User: The target is a pentapeptide repeat-containing protein from Nostocales.

Target sequence: MQAAEFSNANMELTNFTGADLRGAILSASVMTKSNLHKADLTNAMVDQVNLTGADLSDAVLKEALLFRATFNNVNITGADFTDAILDKAQIKELCQKASGVNSKTNVETRNSLGCR

Starting nanobody, numbered sequentially: QVQLQESGGGLVQAGGSLTLSCAVSGLNSDYWIEGWFRQAPGKEREFVAAIFAAYGLTYYTDSVKGRFTISRDNAKNTVFLQMNSLKPEDTAVYYCAARGFRFGFRSFVTGSDAYWGQGTQVTVSS

Predicted complex (target, then binder):
């Protein structure tokens, strides 16, 4: 799996379980129903990505760029969003779903998003 | 192949203004963070300001907030630092720096893994 250049790609239903996607460029790709369980997206460019129905459980998204990504029906249990670049509406939406603790970083998903 | 060239430094009286420019070339298709650091004699180089122009994100060290503004002219590939209300403590060599987003936006303040210009002297007299 090439981590560097996936912009505008159709990656629906793709299995990225445990993948090292640090610094990957995923901008404007389709990742609907993809499996990103335990994937490492640290510093990844995930802007404008359609993540509808994706599994982000236990993923690490530290400092990931997420502007205009869509999170409809996404599983974020245990995901670590520390310092992720999200807008206010995205944080509000994700906080309604946030639960769990990341198994690698030991960070609570709610704390990583700054939920009340 | 990334090259950064600063200009616009000089001598200015306290309360005055200067605009620094950084001509940038050789950037690949990655997303880039660009910014300014400064180093006064006998002190460590310190972060001043950063811009991630793709989404209009800017970030400043506390001592320059409200006085300095970073901007970018994408057509000219030039980063600017507008410095207003200058104080003698702003006297330093100012360095332009660039780094890929994949090394982290917030950690840009460390200067690690950055490309650097040669610097331009700013001297603020009392």
């Amino acid at each position: 799996m090439q981590a560097a250049e996936f912009s505008n790609a159709n990656m629906e239903l793709t299995n990225f379980t445990g993948a090292d996607l640090r610094g990957a460029i995923l901008s404007a790709s389709v990742m609907t129903k993809s499996n990103l369980h335990k994937a490492d997206l640290t510093n990844a460019m995930v802007d404008q990505v359609n993540l509808t129905g994706a599994d982000l459980s236990d993923a690490v998204l530290k400092e990931a760029l997420l502007f205009r990504a869509t999170f409809n029906n996404v599983n974020i249990t245990g995901a670590d969003f520390t310092d992720a670049i999200l807008d206010k509406a995205q944080i509000k939406e994700l906080c309604q779903k946030a639960s769990g603790v990341n198994s690698k970083t030991n960070v609570e998903t709610r704390n990583s998003l700054g939920c009340r | 192949q990334v090259q950064l060239q600063e200009s616009g430094g000089g001598l200015v009286q306290a309360g005055g203004s200067l605009t620094l420019s950084c001509a940038v070339s050789g950037l690949n298709s990655d997303y880039w963070i660009e910014g300014w650091f400064r180093q006064a004699p006998g002190k460590e180089r310190e972060f001043v300001a950063a811009i991630f122009a793709a989404y209009g994100l800017t970030y400043y060290t506390d001592s320059v907030k409200g006085r300095f503004t970073i901007s970018r002219d994408n057509a000219k590939n030039t980063v600017f630092l507008q410095m207003n209300s200058l104080k003698p403590e702003d006297t330093a060599v100012y360095y332009c720096a660039a780094r890929g987003f994949r090394f982290g936006f917030r950690s840009f303040v460390t200067g690690s893994d950055a490309y650097w210009g040669q610097g331009t002297q700013v001297t603020v007299s009392s």

All structures and binding outcomes here are computational estimates, and none has been measured.

The first variant of the nanobody is Y31W/Y55N/R106N/S107Y. Y31 packs on target M45 and L65 and hydrogen-bonds to D47. Y55 hydrogen-bonds to target D47 and Q48 and packs on D47, L65 and F67. R106 forms a salt bridge with target D83, and S107 grazes E63. What happens?

Advisor: It is predicted to bind far worse, and no reliable pose emerges. Both tyrosines and the salt bridge go at once, so no single mutation can be blamed.

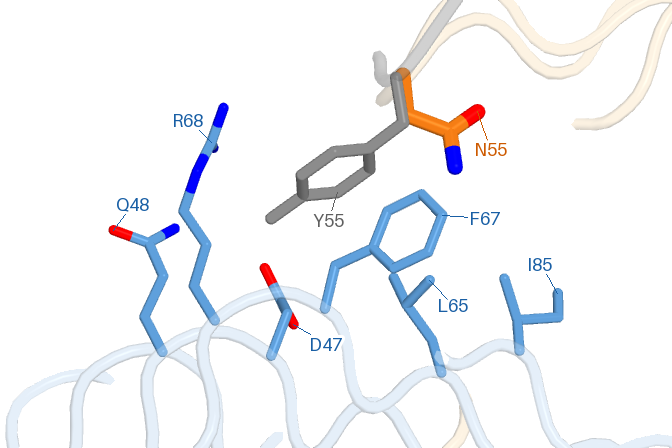
Y55N laid onto the earlier pose near target D47, Q48, L65 and F67, with the old side chain gray, the new one orange and target residues blue. Here and below, any dashes link polar atoms that lie close in one sampled model; the text counts only contacts that most of the models share.

User: What about Y31L alone, replacing the CDR1 tyrosine on target M45, D47 and L65?

Advisor: This is computed to be strongly unfavorable, with no dependable pose. Leucine is hydrophobic but lacks the flat ring and the hydroxyl, so nonpolar character alone seems insufficient here.

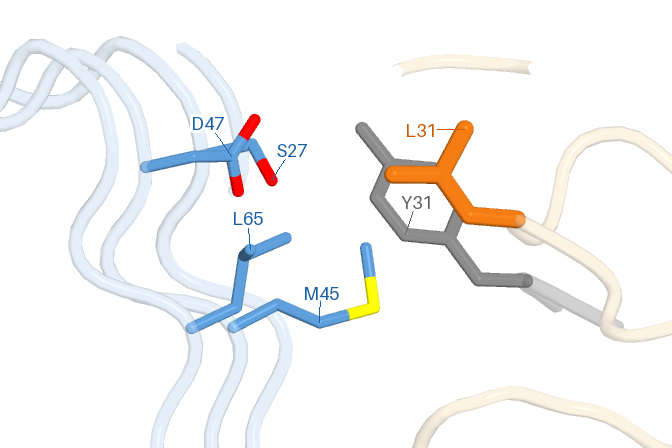
Y31L near target M45, D47 and L65.

User: Next is D30F/L57I/F103Q. L57 in CDR2 packs on target F67 and I85, while D30 brushes I25 and F103 brushes N43.

Advisor: The prediction is much worse binding, so the start remains the running best. The model cannot place this variant confidently, leaving the cause unclear.

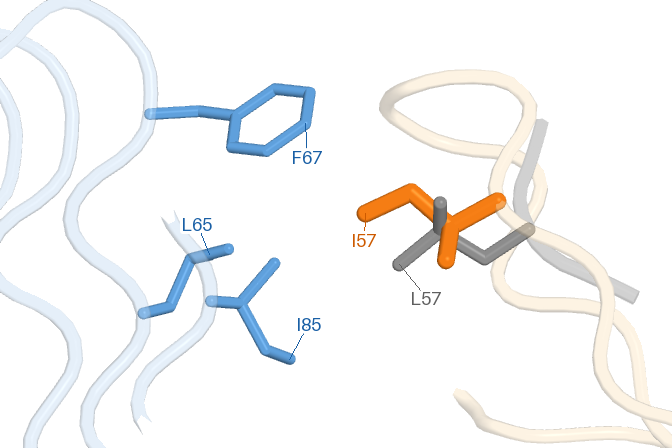
L57I beside target L65, F67 and I85.

User: And S29F, at a CDR1 serine that only skims target E5?

Advisor: It is predicted to bind better and becomes the running best. F29 makes no lasting contact, but binder Y31 gains packing on target I25, and F101 on target N43. The benefit may be indirect, through how the loops settle.

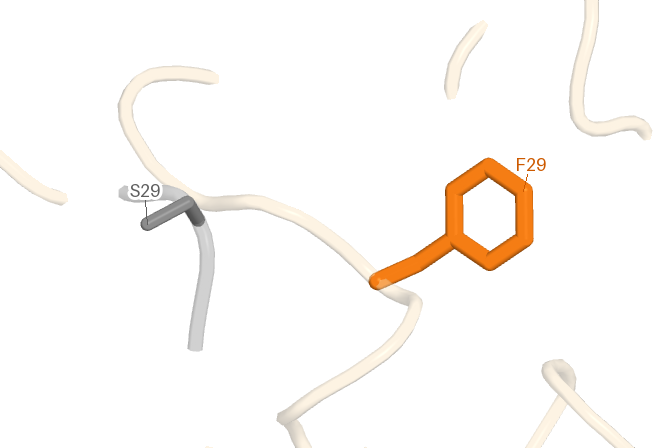
S29F, with the old binder laid onto the new pose and no target residue close enough to draw.

User: On that background comes D30N/L57I/F105L. D30 lightly touches target M45, L57 packs on F67, and F105 packs on I85.

Advisor: The set is predicted to be beneficial and is carried forward. The new residues only graze those same partners, and binder R106 loses its packing and salt bridge with target D83, so the contacts do not explain the gain. The salt bridge appears dispensable, and L57I alone seems unlikely to account for the earlier loss.

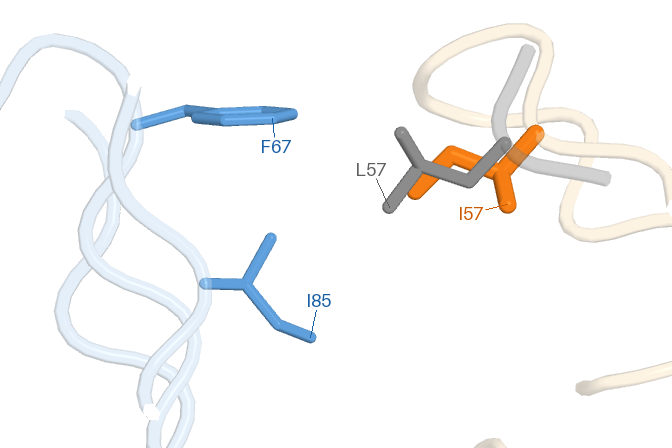
L57I near target F67 and I85.

User: What does W32Y/F52L/A54I/G100P do? Of the four, only F52 has a steady contact, on target L65.

Advisor: It is computed to be favorable, making a new running best. L52 keeps the L65 contact, I54 brushes target D47, and Y32 and P100 have no steady partners. Binder I57 now packs on target F67, and the backbones of L105 and R106 hydrogen-bond to target E63. Proline may stiffen CDR3 helpfully, though its effect is not isolated.

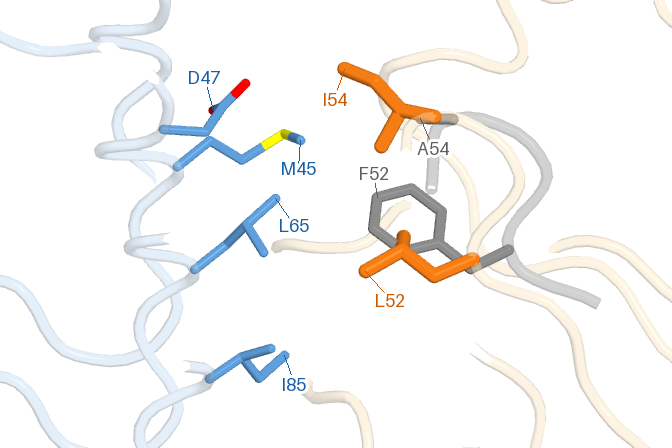
F52L and A54I near target M45, D47, L65 and I85.

User: How about V109L, at a CDR3 position with no stable target contact?

Advisor: It is predicted to be neutral and is not kept. L109 makes no steady contact either, and binder L105 loses packing on target I85 at no apparent cost.

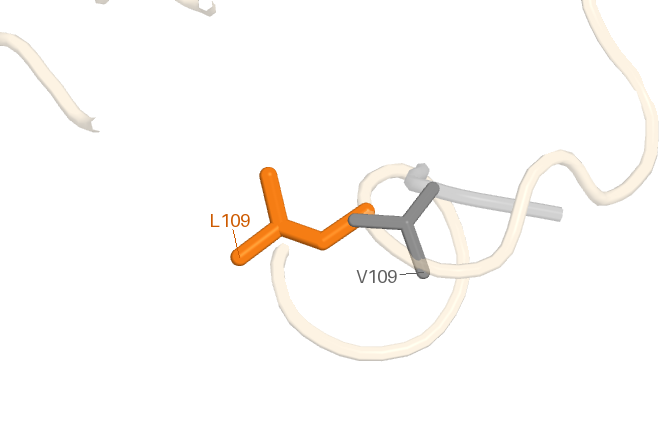
V109L, with no target residue close enough to draw.

User: Now Y31V/L52I/Y55E/F103N. Y31 rests on target I25 and M45, L52 on L65, and F103 grazes N43. Y55 still hydrogen-bonds to target D47 and Q48 and packs on D47, L65 and F67.

Advisor: Much worse binding is predicted, without a credible pose. Losing both tyrosine rings is a likely cause, and E55 would put a negative charge beside target D47.

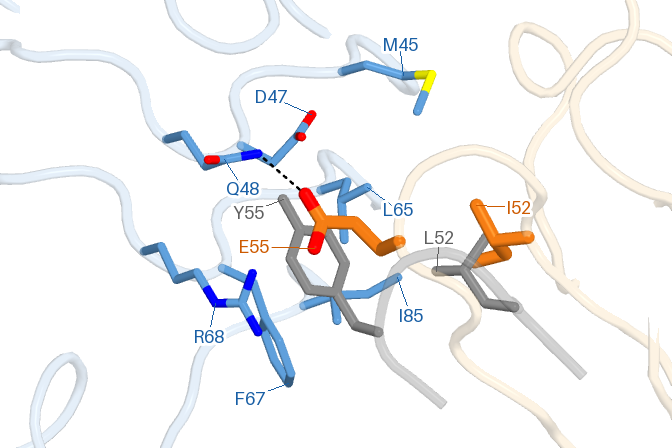
Y55E and L52I near target D47, Q48, L65 and F67.

User: In E34M/V109L/T110R/D113A, none of the original residues contacts the target steadily. How does it fare?

Advisor: It is predicted to bind better, and all four mutations join the running best. None gains a steady contact, and binder L105 again loses packing on target I85. Removing two acids and adding an arginine might suit a site bearing D47, E63 and D83, or might alter how CDR3 is supported. V109L was neutral alone, so the others probably contribute.

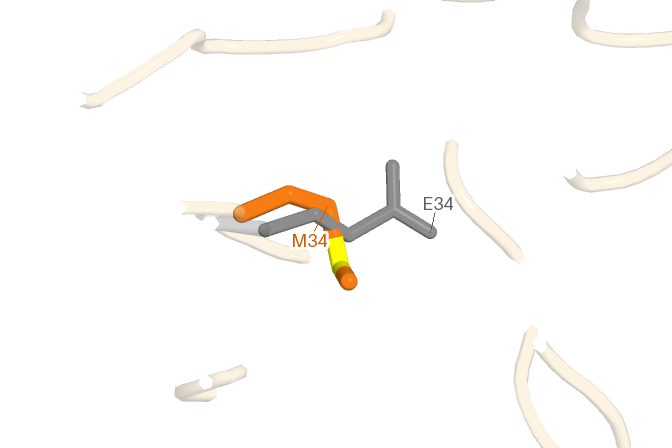
E34M, with no target residue near enough to show.

User: Then there is L52F/I57V/L105V. L52 packs on target L65, I57 on F67, and the L105 backbone hydrogen-bonds to E63.

Advisor: The combination is computed to be highly unfavorable. All three contacts persist, so they offer no clear explanation. A larger ring and two shorter side chains may fit less snugly, although F52 was tolerated in the starting design.

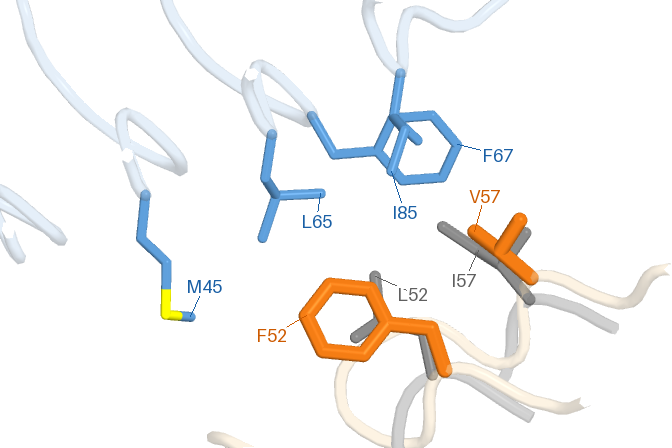
L52F and I57V near target L65, F67 and I85.

User: What about I54R/G104S/R106H? I54 skims target D47 and L65, and G104 skims N43 and E63. R106 packs on target E63 and D83, with a backbone hydrogen bond to E63.

Advisor: It is predicted to bind far worse. R54 gains a salt bridge with target D47 and S104 a hydrogen bond to E63. H106 keeps the packing but loses the backbone bond, and binder R102 loses its backbone bond to target N43. The new polar contacts may not make up for a disturbed CDR3 backbone.

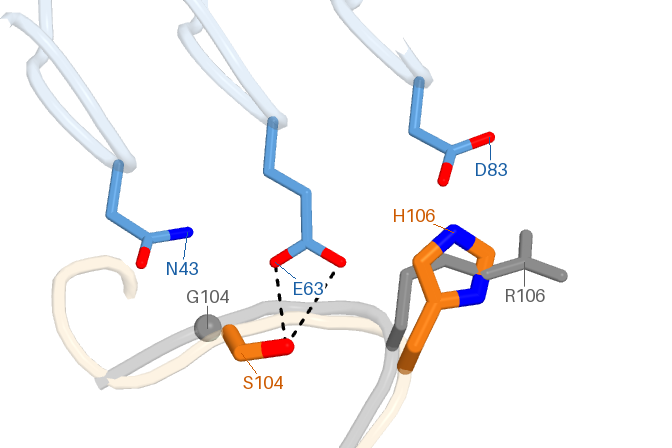
R106H and G104S near target N43, E63 and D83.

User: Next, Y55N/Y59F/L105F. Y55 has its hydrogen bonds to target D47 and Q48 and packs on D47, L65, F67 and R68. Y59 grazes target I85, and the L105 backbone bonds to E63.

Advisor: These are predicted to be strongly deleterious together, and the pose shifts. N55 hydrogen-bonds to target S27 and D47 but loses the ring's packing. F59 brushes target L65 and I85, F105 packs on I85, and R106 bonds to the D83 backbone. Meanwhile, binder Y31, F101 and R102 lose packing on target M45, I85 and G23, respectively. The ring at 55 plausibly anchors the pose.

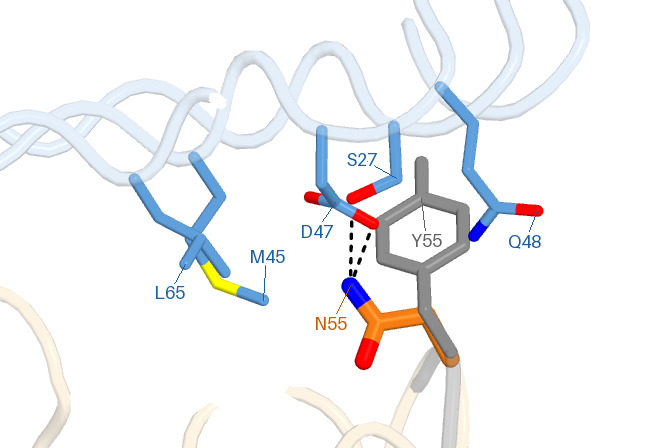
Y55N near target S27, D47, Q48 and L65, with the old binder laid onto the new pose.

User: And L52Y by itself, replacing the leucine on target L65?

Advisor: Predicted binding is far worse. Y52 packs on target I85 instead of L65. Phenylalanine could reach L65 from here, so the added hydroxyl may be hard to accommodate on this nonpolar patch.

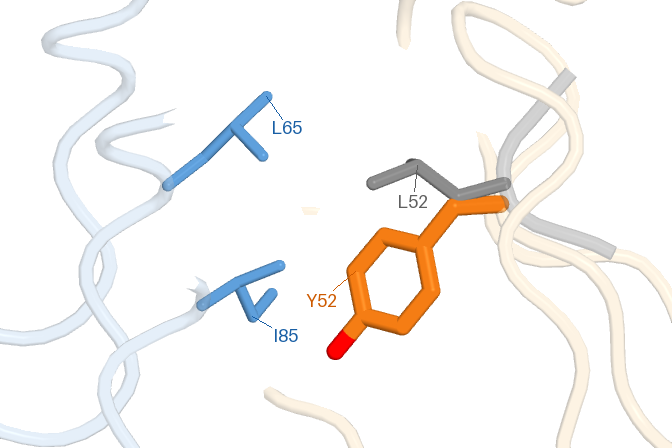
L52Y near target L65 and I85.

User: What does F101Q do? This CDR3 ring packs on target N43, M45, L65 and I85.

Advisor: The mutation is computed to be very unfavorable. Q101 retains only the M45 contact. A flexible polar side chain apparently cannot replace a ring spanning the hydrophobic center of the site.

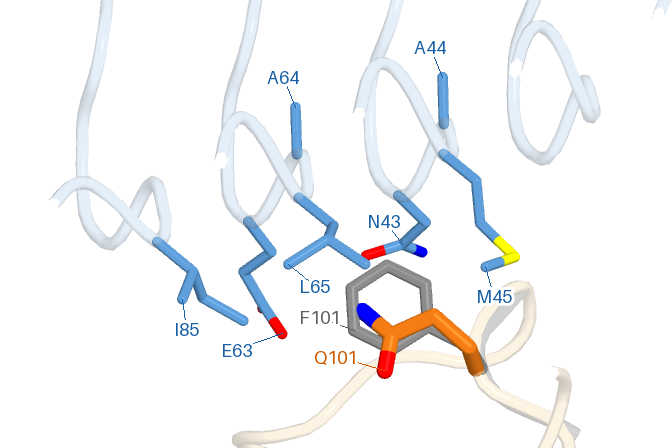
F101Q among target N43, M45, L65 and I85.

User: Consider L52E/Y55N/R102S/L105M. L52 sits on target L65, and Y55 engages D47, Q48, L65, F67 and R68. R102 packs on target G23, and the backbones of R102 and L105 bond to N43 and E63, respectively.

Advisor: It is predicted to bind much worse, with no trustworthy pose. A charge against target L65 and the loss of the ring at 55 are both plausible causes.

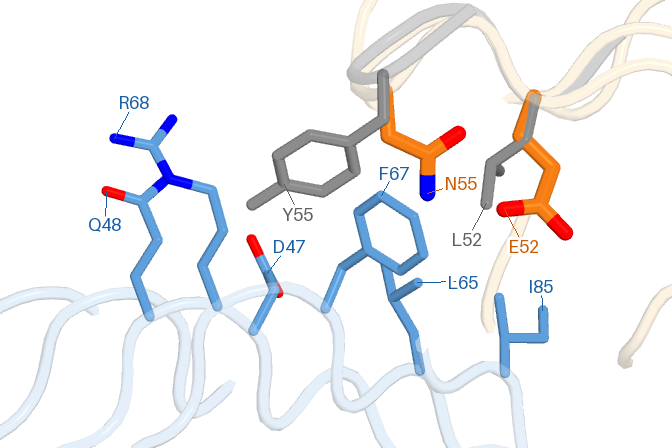
Y55N and L52E laid onto the earlier pose near target D47, Q48, L65 and F67.

User: How about Y55F/Y59R/R106S? Y55 has those same contacts, Y59 brushes target I85, and R106 packs on E63 and D83 while its backbone bonds to E63.

Advisor: The predicted effect is neutral, so the running best stands. F55 loses the hydrogen bonds but packs on target D47, Q48, L65, F67 and R68. R59 still brushes I85, and S106 keeps the backbone bond while adding another hydrogen bond to E63. Binder I57 gains target I85, and L52 loses L65. The ring at 55 seems to matter more than its hydroxyl, though the other mutations could be compensating.

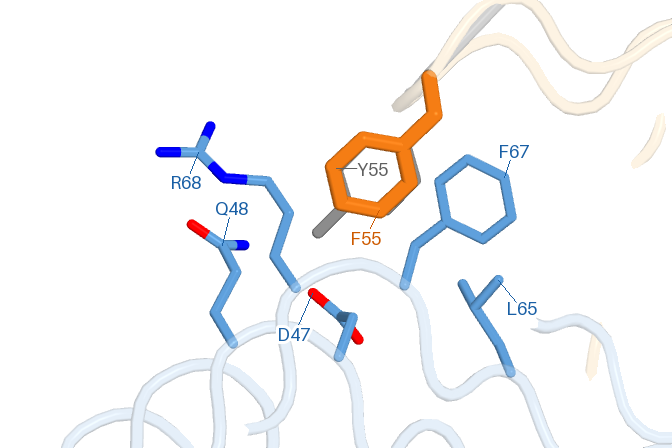
Y55F against target D47, Q48, L65, F67 and R68.

User: Next is M34I/L109R/S112G/A113P, all at positions without steady target contacts.

Advisor: This variant is predicted to bind worse. The new residues make no steady contacts either, although binder R106 gains a salt bridge with target E63. Glycine and proline may reshape the base of CDR3, and adding positive charge is evidently no guarantee of a predicted gain.

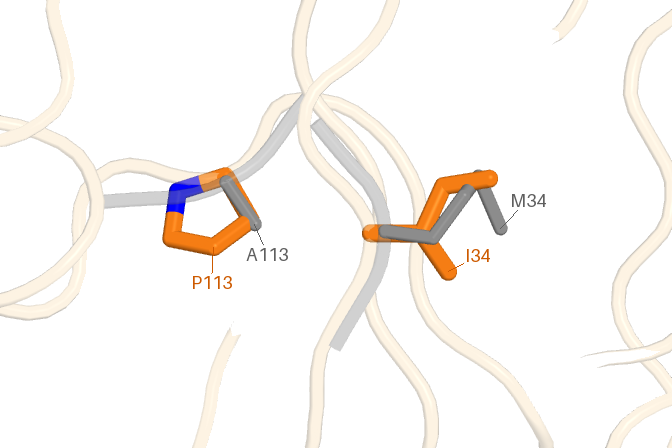
M34I and A113P, with no target residue close enough to draw.

User: And I57M, where isoleucine packs on target F67?

Advisor: Predicted binding is about the same, so it is not adopted. M57 packs on both target F67 and I85, suggesting room for a longer nonpolar side chain without a clear benefit.

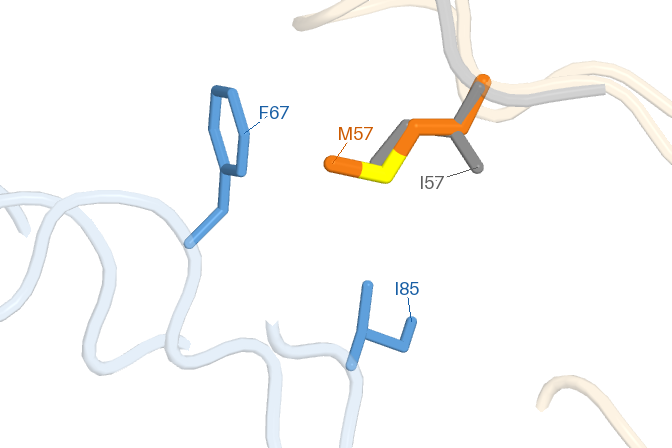
I57M beside target F67 and I85.

User: Which design is best overall, and what does this target want?

Advisor: The best combines S29F, D30N/L57I/F105L, W32Y/F52L/A54I/G100P and E34M/V109L/T110R/D113A. It is predicted to bind far better than the start, with a confidently modelled interface.

Final sequence: QVQLQESGGGLVQAGGSLTLSCAVSGLNFNYYIMGWFRQAPGKEREFVAAILAIYGITYYTDSVKGRFTISRDNAKNTVFLQMNSLKPEDTAVYYCAARPFRFGLRSFLRGSAAYWGQGTQVTVSS

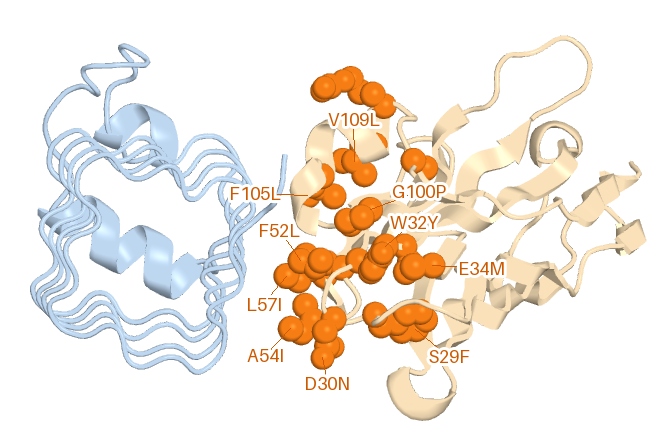
The final complex, with the target pale blue, the binder pale orange and side chains that differ from the start as orange spheres.

The predictions favor covering the target's hydrophobic patch of M45, L65, F67 and I85 with three binder rings: Y31 on I25 and M45, F101 across the center, and tyrosine or possibly phenylalanine at 55, reaching D47 and Q48. Beside them, they favor leucine at binder position 52 and isoleucine or methionine at 57.

At the polar edge, the favored designs hydrogen-bond through the CDR3 backbone, from R102 to target N43 and from L105 and R106 to target E63. Positions without direct contacts also matter, as S29F shows. The predictions argue against replacing the three rings with small or polar side chains, putting tyrosine or probably a charge at 52, and trading the backbone bonds for new salt bridges.